Changing a minibinder against GTP pyrophosphokinase

Target, GTP pyrophosphokinase from Bacteroidota: MDKPEVTENYDDIVFGKEQVQLDYTLSKCCNPIPGDSVFGFTTVSEGIKVHKNNCPNAISLQSKFAYRIISAKWIDSTQREHKADLVLTGIDRLGLVQEVTQVISEFMSVNIKSISFSSDDGIFKGEITVVVTNKKILQTLMQNLNKINGIDKVTRS

Starting minibinder: MKIDLKELLEEILRELEKEAPDVDIDYYVTPYMLRIIVYKKNMAEETVKKVMRIFLKFVSNYKFHSFEISQRENEDYKILVRILPPKEEN

In silico complex, binder last:
């Protein structure tokens, strides 16, 4: 019986209390794999080296260079919340804002933090800030906004 | 189409009373500007979405120079809307 209900696809590592993404390499001395308990060792010139917590070399690093140790953990990068700022530009017309808001309303699972629209001298500009956990939802939102007649450009800033 | 900002305010307040009766509302309206602030300590995410949906509904039905909705991420959630009418022609 090997039918898992939930699949974890750990594909990246984040560091520190704020869980930031930084450049890193995996250490060959312990060959950490997704799911292992890990830590980062910061270097002066080469970024972060990632070791397993039980790495044979880890005792020396932790005792001699504790100030270079940064916490680390594996994540599924597709499940991380992403704050995205979208910029829309185009030529305003009767009904444009209605069509834009209808597209936004269809994405009710998108957590909208702010919306700003303006029209000056026939030029439409919109700014939308969203928080999503699935980047495919963001891509679909942008594609649907870009299809609206009158929208010239939808970009992520 | 000319926007009567007082009538717009009254329609928005009616919808807010119906859909989110437990929020606090401050507003300021003139012939030239409508500003509404919706706030509540520890506002639930569902309530935030309802308020945002109401404001988007009214924006989609009106012409204006600018429209902003944002929420602040402090301890109190606040949703601010500012609507300006189109500029008058000379």
């Amino acid at each position: 019986m090997d039918k898992p209900e939930v699949t974890e696809n750990y594909d990246d590592i984040v560091f520190g209390k704020e869980q930031v993404q930084l450049d890193y390499t995996l250490s060959k001395c312990c060959n950490p794999i997704p799911g292992d308990s890990v830590f980062g060792f910061t270097t002066v010139s080469e970024g972060i080296k990632v070791h397993k917590n039980n790495c044979p070399n880890a005792i020396s690093l932790q005792s001699k260079f504790a100030y270079r140790i940064i916490s680390a953990k594996w994540i599924d990068s597709t499940q991380r919340e992403h704050k995205a700022d979208l910029v829309l530009t185009g030529i305003d017309r009767l009904g444009l804002v209605q069509e834009v808001t209808q597209v936004i309303s269809e994405f009710m699972s998108v957590n909208i933090k702010s919306i700003s629209f303006s029209s000056d001298d026939g030029i439409f500009k919109g700014e939308i800030t969203v928080v999503v956990t699935n980047k495919k939802i963001l891509q679909t939102l942008m594609q649907n906004l870009n299809k609206i007649n009158g929208i010239d450009k939808v970009t992520r800033s | 189409m000319k926007i009567d900002l007082k009538e717009l305010l009254e329609e928005i307040l009616r919808e807010l009373e119906k859909e989110a009766p437990d929020v606090d509302i401050d507003y300021y309206v003139t012939p030239y500007m409508l500003r509404i602030i919706v706030y509540k300590k520890n506002m639930a995410e569902e309530t935030v979405k309802k308020v945002m949906r109401i404001f988007l509904k009214f924006v989609s039905n009106y012409k204006f120079h600018s429209f902003e909705i944002s929420q602040r991420e402090n301890e109190d959630y606040k949703i601010l809307v500012r609507i300006l009418p189109p500029k008058e022609e000379n």

Nothing here is measured in a lab: the structures are computed, and each effect is judged from a prediction model's assessment of the interface.

1. The binder mutant R53N/E68D is, by the model, about as likely to bind as the starting design, which remains the reference for comparison. Position 53, in helix 2, only grazes the target with either side chain. On strand 3, D68 gains a hydrogen bond to target S116, with no evident net benefit.

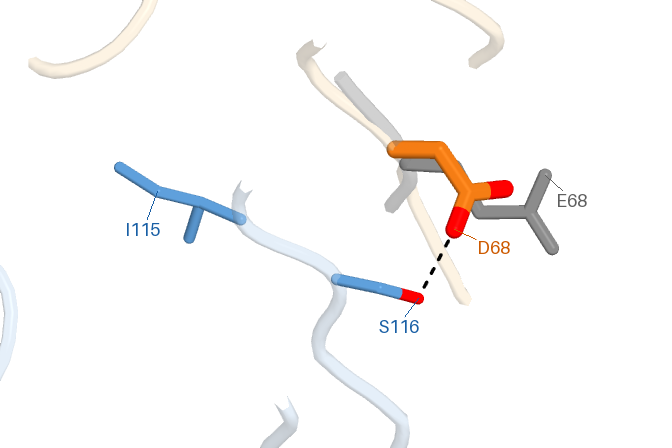
E68D beside target I115 and S116, with the old side chain gray, the new one orange and target residues blue. Throughout, dashed lines are the polar contacts of just the one model drawn; the text goes by what most predictions agree on, which may be fewer bonds.

2. L56S/F67A is less likely to bind, by the model. In the reference, L56 on helix 2 rests against target I115, and F67 on strand 3 against target F117. The mutant cannot be placed reliably, plausibly because two large hydrophobic side chains are lost together.

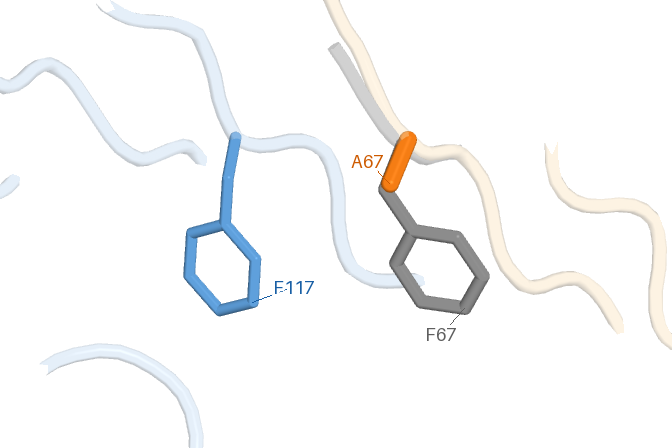
F67A beside target F117.

3. E68Q/Q71R leaves the predicted chance of binding about the same. Q68 stays at the fringe of the interface. R71 keeps strand 3's backbone hydrogen bond to target K113, but loses the bond to target I112 and brings a positive charge near that lysine. Neither change is kept.

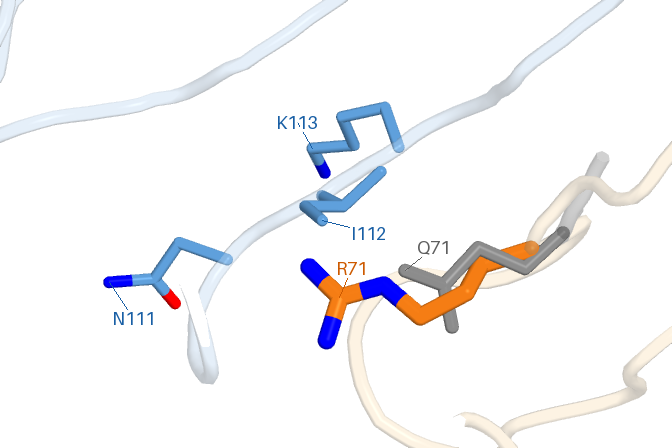
Q71R with target N111, I112 and K113.

4. With E68Y/I69V, the model finds binding less likely. The reference's I69 pairs with target I115 through its backbone, while E68 makes only slight contact. Valine could make the same backbone bond, and with no dependable pose for the mutant, the cause is unclear.

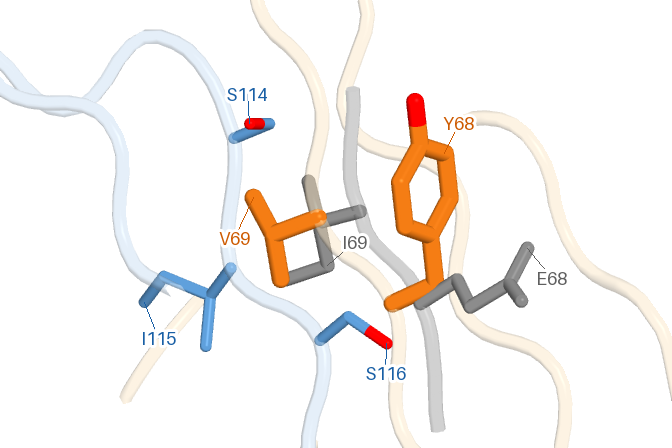
E68Y and I69V opposite target S114, I115 and S116.

5. E45Q/L56A is more likely to bind, by the model, and becomes the reference. Both changes lie in helix 2. Where E45 only brushes target N111, Q45 packs against it and hydrogen-bonds to the backbone of target I112; an amide can donate a hydrogen bond, which a carboxylate cannot. The smaller A56 trades target I115 for Q98 and T101. Binder K49 also gains bonds to the target backbone at F107 and V110, suggesting a better-seated helix, though neither change can be credited alone.

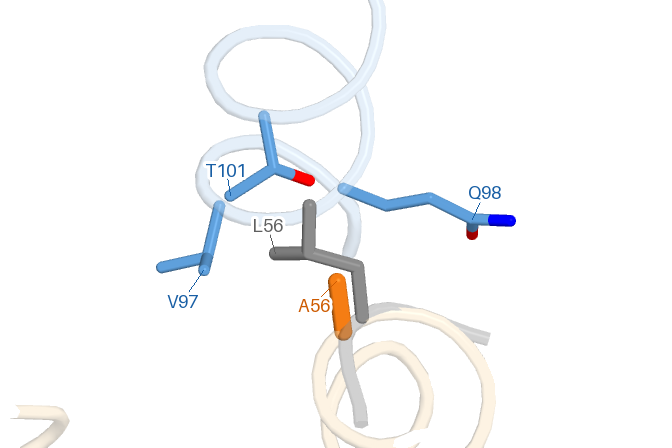
L56A near target V97, Q98 and T101, with the old binder laid onto the new pose.

6. K57L/K63P lowers the modelled likelihood of binding. Neither lysine makes much contact, yet binder A56 and S60 lose their interactions with target Q98, and I69 its packing on target I115. Proline restricts the backbone, so P63 may distort the loop between helix 2 and strand 3.

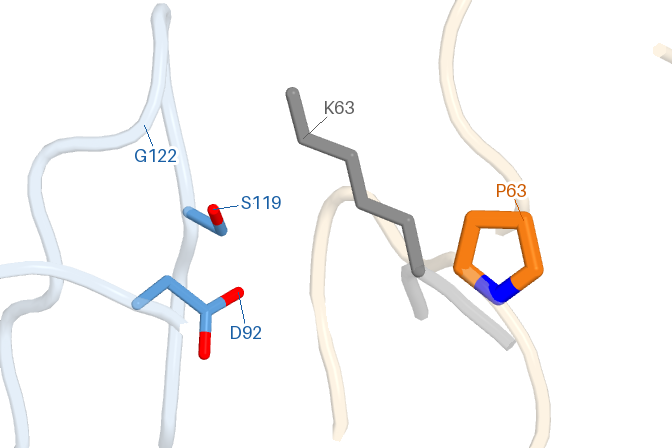
K63P with target D92, S119 and G122.

7. Q45W/M52T is far less likely to bind, according to the model. Tryptophan removes the amide that reaches the target backbone at I112, and threonine shortens a helix 2 side chain lying against target T101, S105 and I112. Either loss could matter, but no reliable complex emerges to distinguish them.

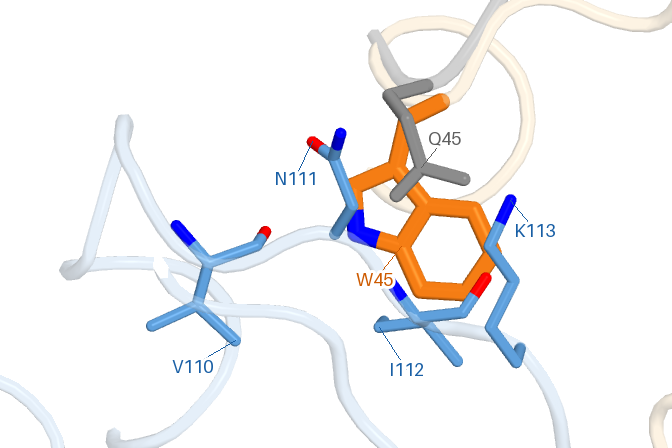
Q45W near target V110, N111, I112 and K113, with the mutant laid onto the earlier pose.

8. For F64L/Y77W, predicted binding is about as likely as before, so the reference stands. In one binder loop, L64 retains the phenylalanine's contact with target F117 but not with V97. In another, W77 exchanges tyrosine's hydrogen bond to the target I112 backbone for packing against target K113.

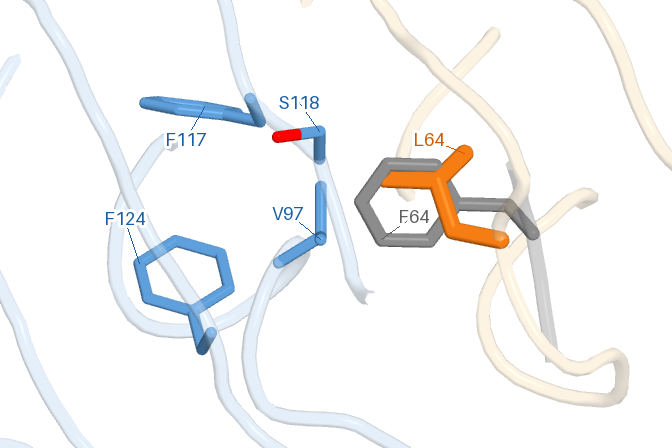
F64L among target V97, F117, S118 and F124.

9. The model rates Q45E/K63E less likely to bind. Restoring glutamate at 45 removes the bond to target I112, and binder K49 loses its hold on target V110 and I112. E63 gives up the lysine's faint contacts, including one with target D92. The lost amide is a plausible cause, although repulsion at 63 may contribute.

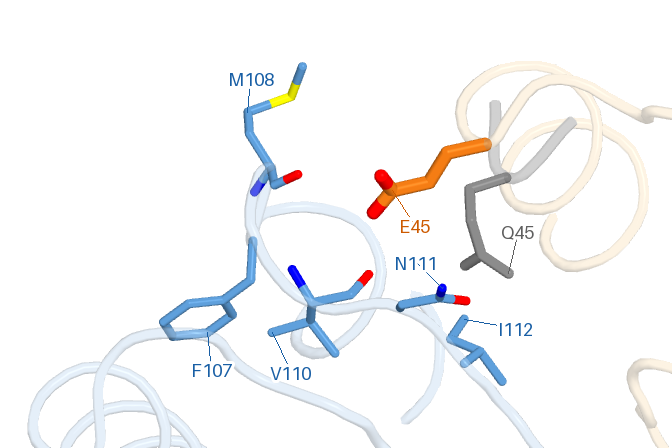
Q45E with target F107, M108, V110, N111 and I112.

10. K57N/I69L makes binding neither more nor less likely in the model and is set aside. N57 gains a hydrogen bond to target Q98 as binder S60 loses one, perhaps an even trade. L69 gives up isoleucine's packing against target I115 but preserves the backbone pairing.

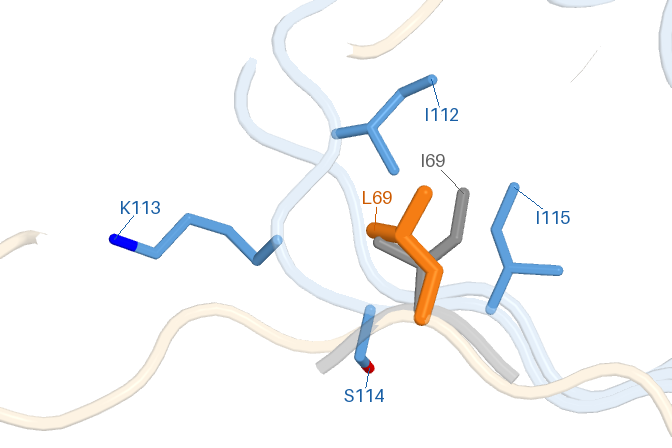
I69L beside target I112, K113, S114 and I115.

11. A56R/E68Q is predicted to be far less likely to bind. In the reference, A56 sits against Q98 and T101 of the target helix, and E68 against target S116; the mutant has no trustworthy placement. Since E68Q is tolerated in mutant 3, suspicion falls on arginine, probably too bulky for the space between the helices.

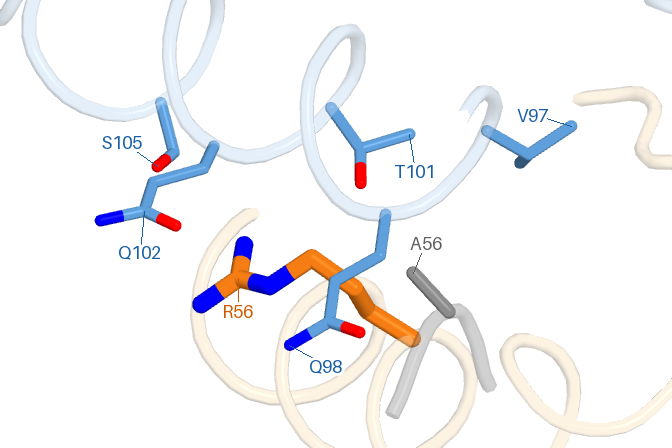
A56R facing target V97, Q98, T101, Q102 and S105.

12. Binding is less likely for E68W/I69W, by the model. W69 keeps its backbone bond and spreads over target I112, S114 and I115, but W68 loses the packing on target S116, and binder Y77 its bond to target I112. Two adjacent large rings may fit this strand poorly.

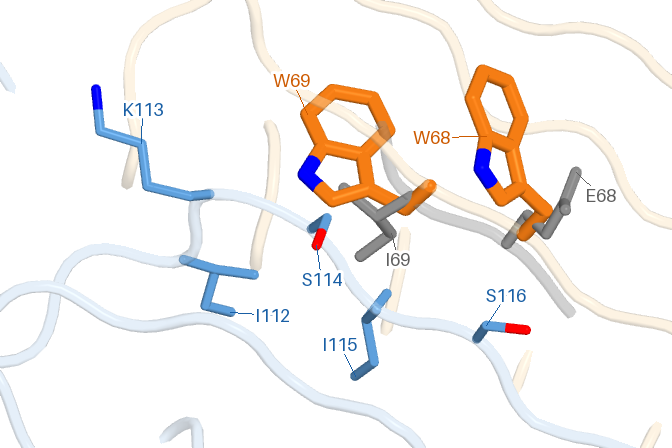
E68W and I69W along target I112 to S116.

13. Y77W/L84K is more likely to bind, by the model, and is the new reference. W77 again swaps a hydrogen bond for packing on target K113, a lysine that can lie well against an aromatic ring. Position 84, on strand 4, has no lasting target contact before or after. Because Y77W brings no net gain alongside F64L in mutant 8, the contacts do not settle which change helps.

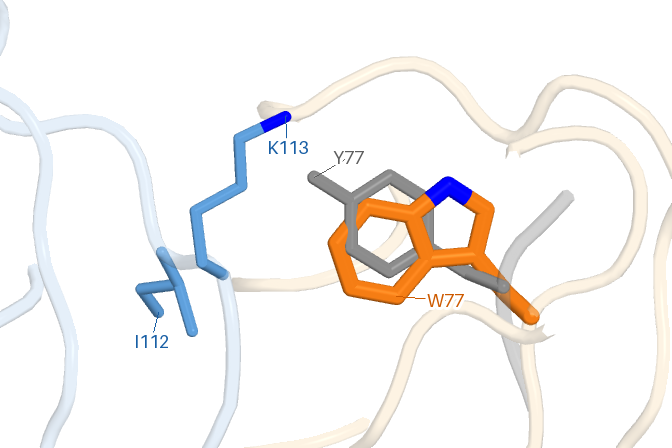
Y77W beside target I112 and K113.

14. Q45F/F67Y makes modelled binding less likely. The binder shifts, and Y67 pairs with target S119 instead of F117, its hydroxyl reaching target D92. Meanwhile F45 loses glutamine's contacts with target N111 and I112, and binder K49 its bonds to the target backbone. The losses along helix 2 may outweigh anything tyrosine adds.

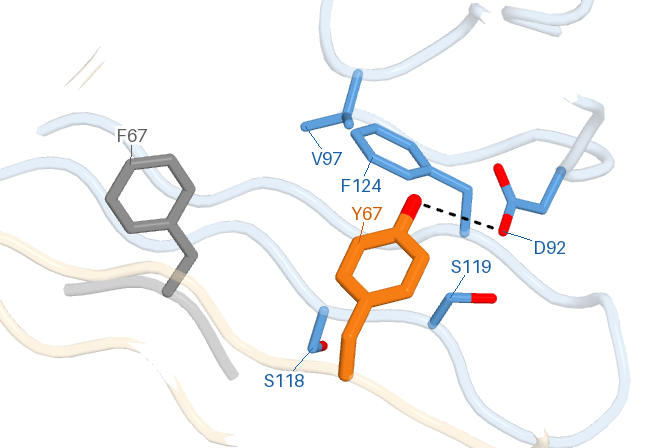
F67Y with target D92, V97, S118, S119 and F124, the old binder laid onto the new pose.

15. With S60V/F64Y, the design is far less likely to bind in the model. S60 in helix 2 nestles against target G95 and bonds to the backbone of target Q98; valine, branched and lacking a hydroxyl, meets target L94 instead. Y64 keeps most of phenylalanine's contacts but loses target F124. Losing serine's close fit is a reasonable explanation, though it is not tested alone.

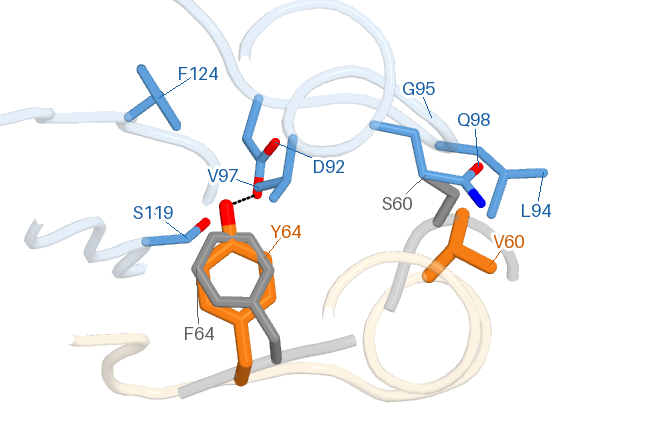
S60V and F64Y near target L94, G95, V97, Q98 and F124.

16. Q45E/P86L sharply reduces the predicted likelihood of binding. E45 again fails to bond to target I112, and binder A56 loses contact with target V97. Loop position 86 makes no steady contact either way. Together with mutant 9, this points to the amide at 45, although an indirect effect of replacing proline remains possible.

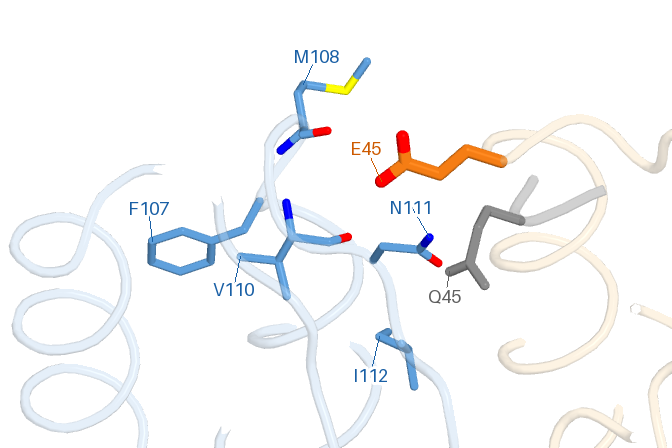
Q45E beside target F107, M108, V110, N111 and I112.

17. H65K/F67Y is far more likely to bind, by the model, and takes over as the reference. Where H65 only skims the target strand, K65 forms salt bridges with target D120 and D121. The pose shifts, and Y67 again bonds to target D92 and S119. Strand 3 now pairs two residues further along the target than at the start, I69 with target F117 and Q71 with target I115. Binder F64 leaves target F117, while M52 reaches it. Compared with mutant 14, the shifted pose probably benefits from both the added lysine and the retained Q45.

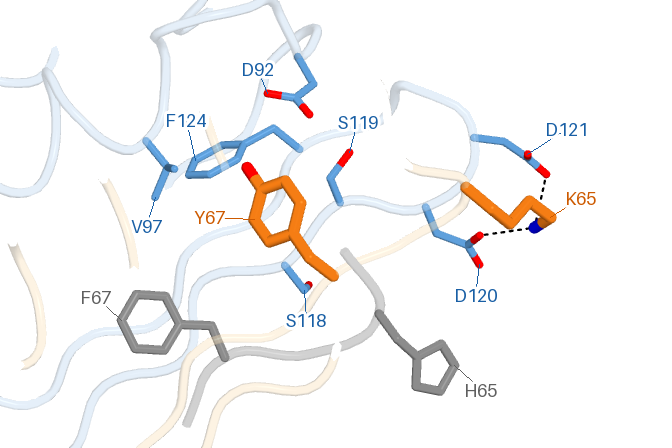
H65K and F67Y with target D92, V97, S119, D120 and D121, the old binder laid onto the new pose.

18. The model finds V59T/N61E far less likely to bind. Both helix 2 positions have at most marginal contact before and after, yet binder M52 loses target T101 and I112, and K49 its bond to target V110. Local contacts do not explain so large a drop; the helix may be unsettled indirectly.

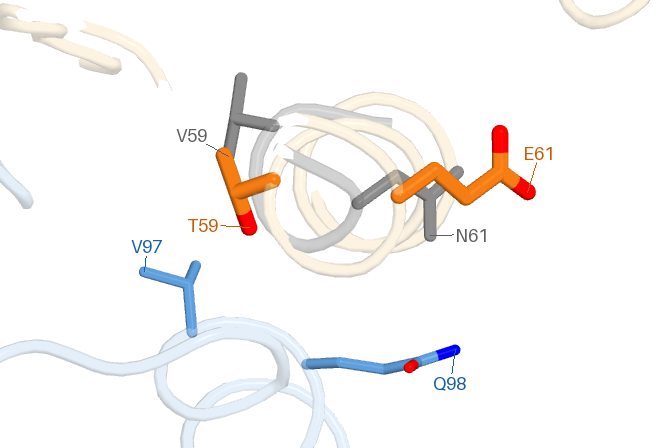
V59T and N61E near target V97 and Q98.

The best design is mutant 17, which carries E45Q/L56A/H65K/F67Y/Y77W/L84K and is predicted to be far more likely to bind than the start.

Its sequence: MKIDLKELLEEILRELEKEAPDVDIDYYVTPYMLRIIVYKKNMAQETVKKVMRIFAKFVSNYKFKSYEISQRENEDWKILVRIKPPKEEN

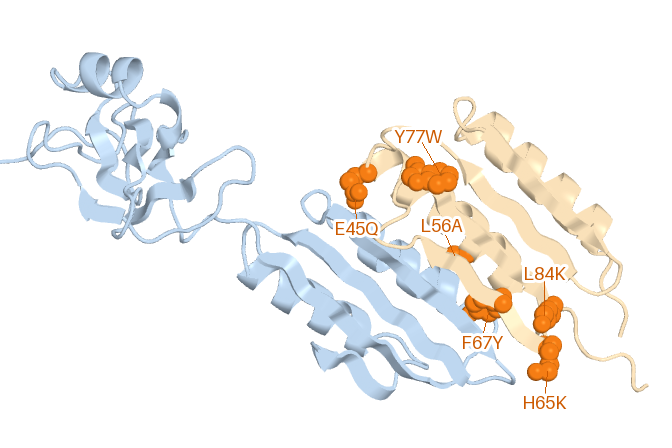
The whole final complex, with the target pale blue, the binder pale orange and side chains that differ from the start as orange spheres.

The predictions favor a binder that lays a helix against the target's helix and pairs a strand with its strand. On binder helix 2, they favor an amide at 45 and a lysine at 49 to bond to the target backbone, and a long hydrophobic residue at 52 to cover target I104, I112, I115 and F117. A small residue suits 56, and serine suits 60, beside target G95.

On strand 3, they favor a positive charge at 65 facing target D120 and D121, together with tyrosine at 67 reaching target D92, while 69 and 71 supply backbone pairing. Binder W77 and K84 are favored as a pair, for uncertain reasons.

The predictions argue against acidic or aromatic residues at binder position 45, arginine at 56, branched residues at 52 and 60, proline or glutamate at 63, large rings at 68 and 69, and V59T/N61E. Every mutant carries two changes, so each single-position preference is an inference.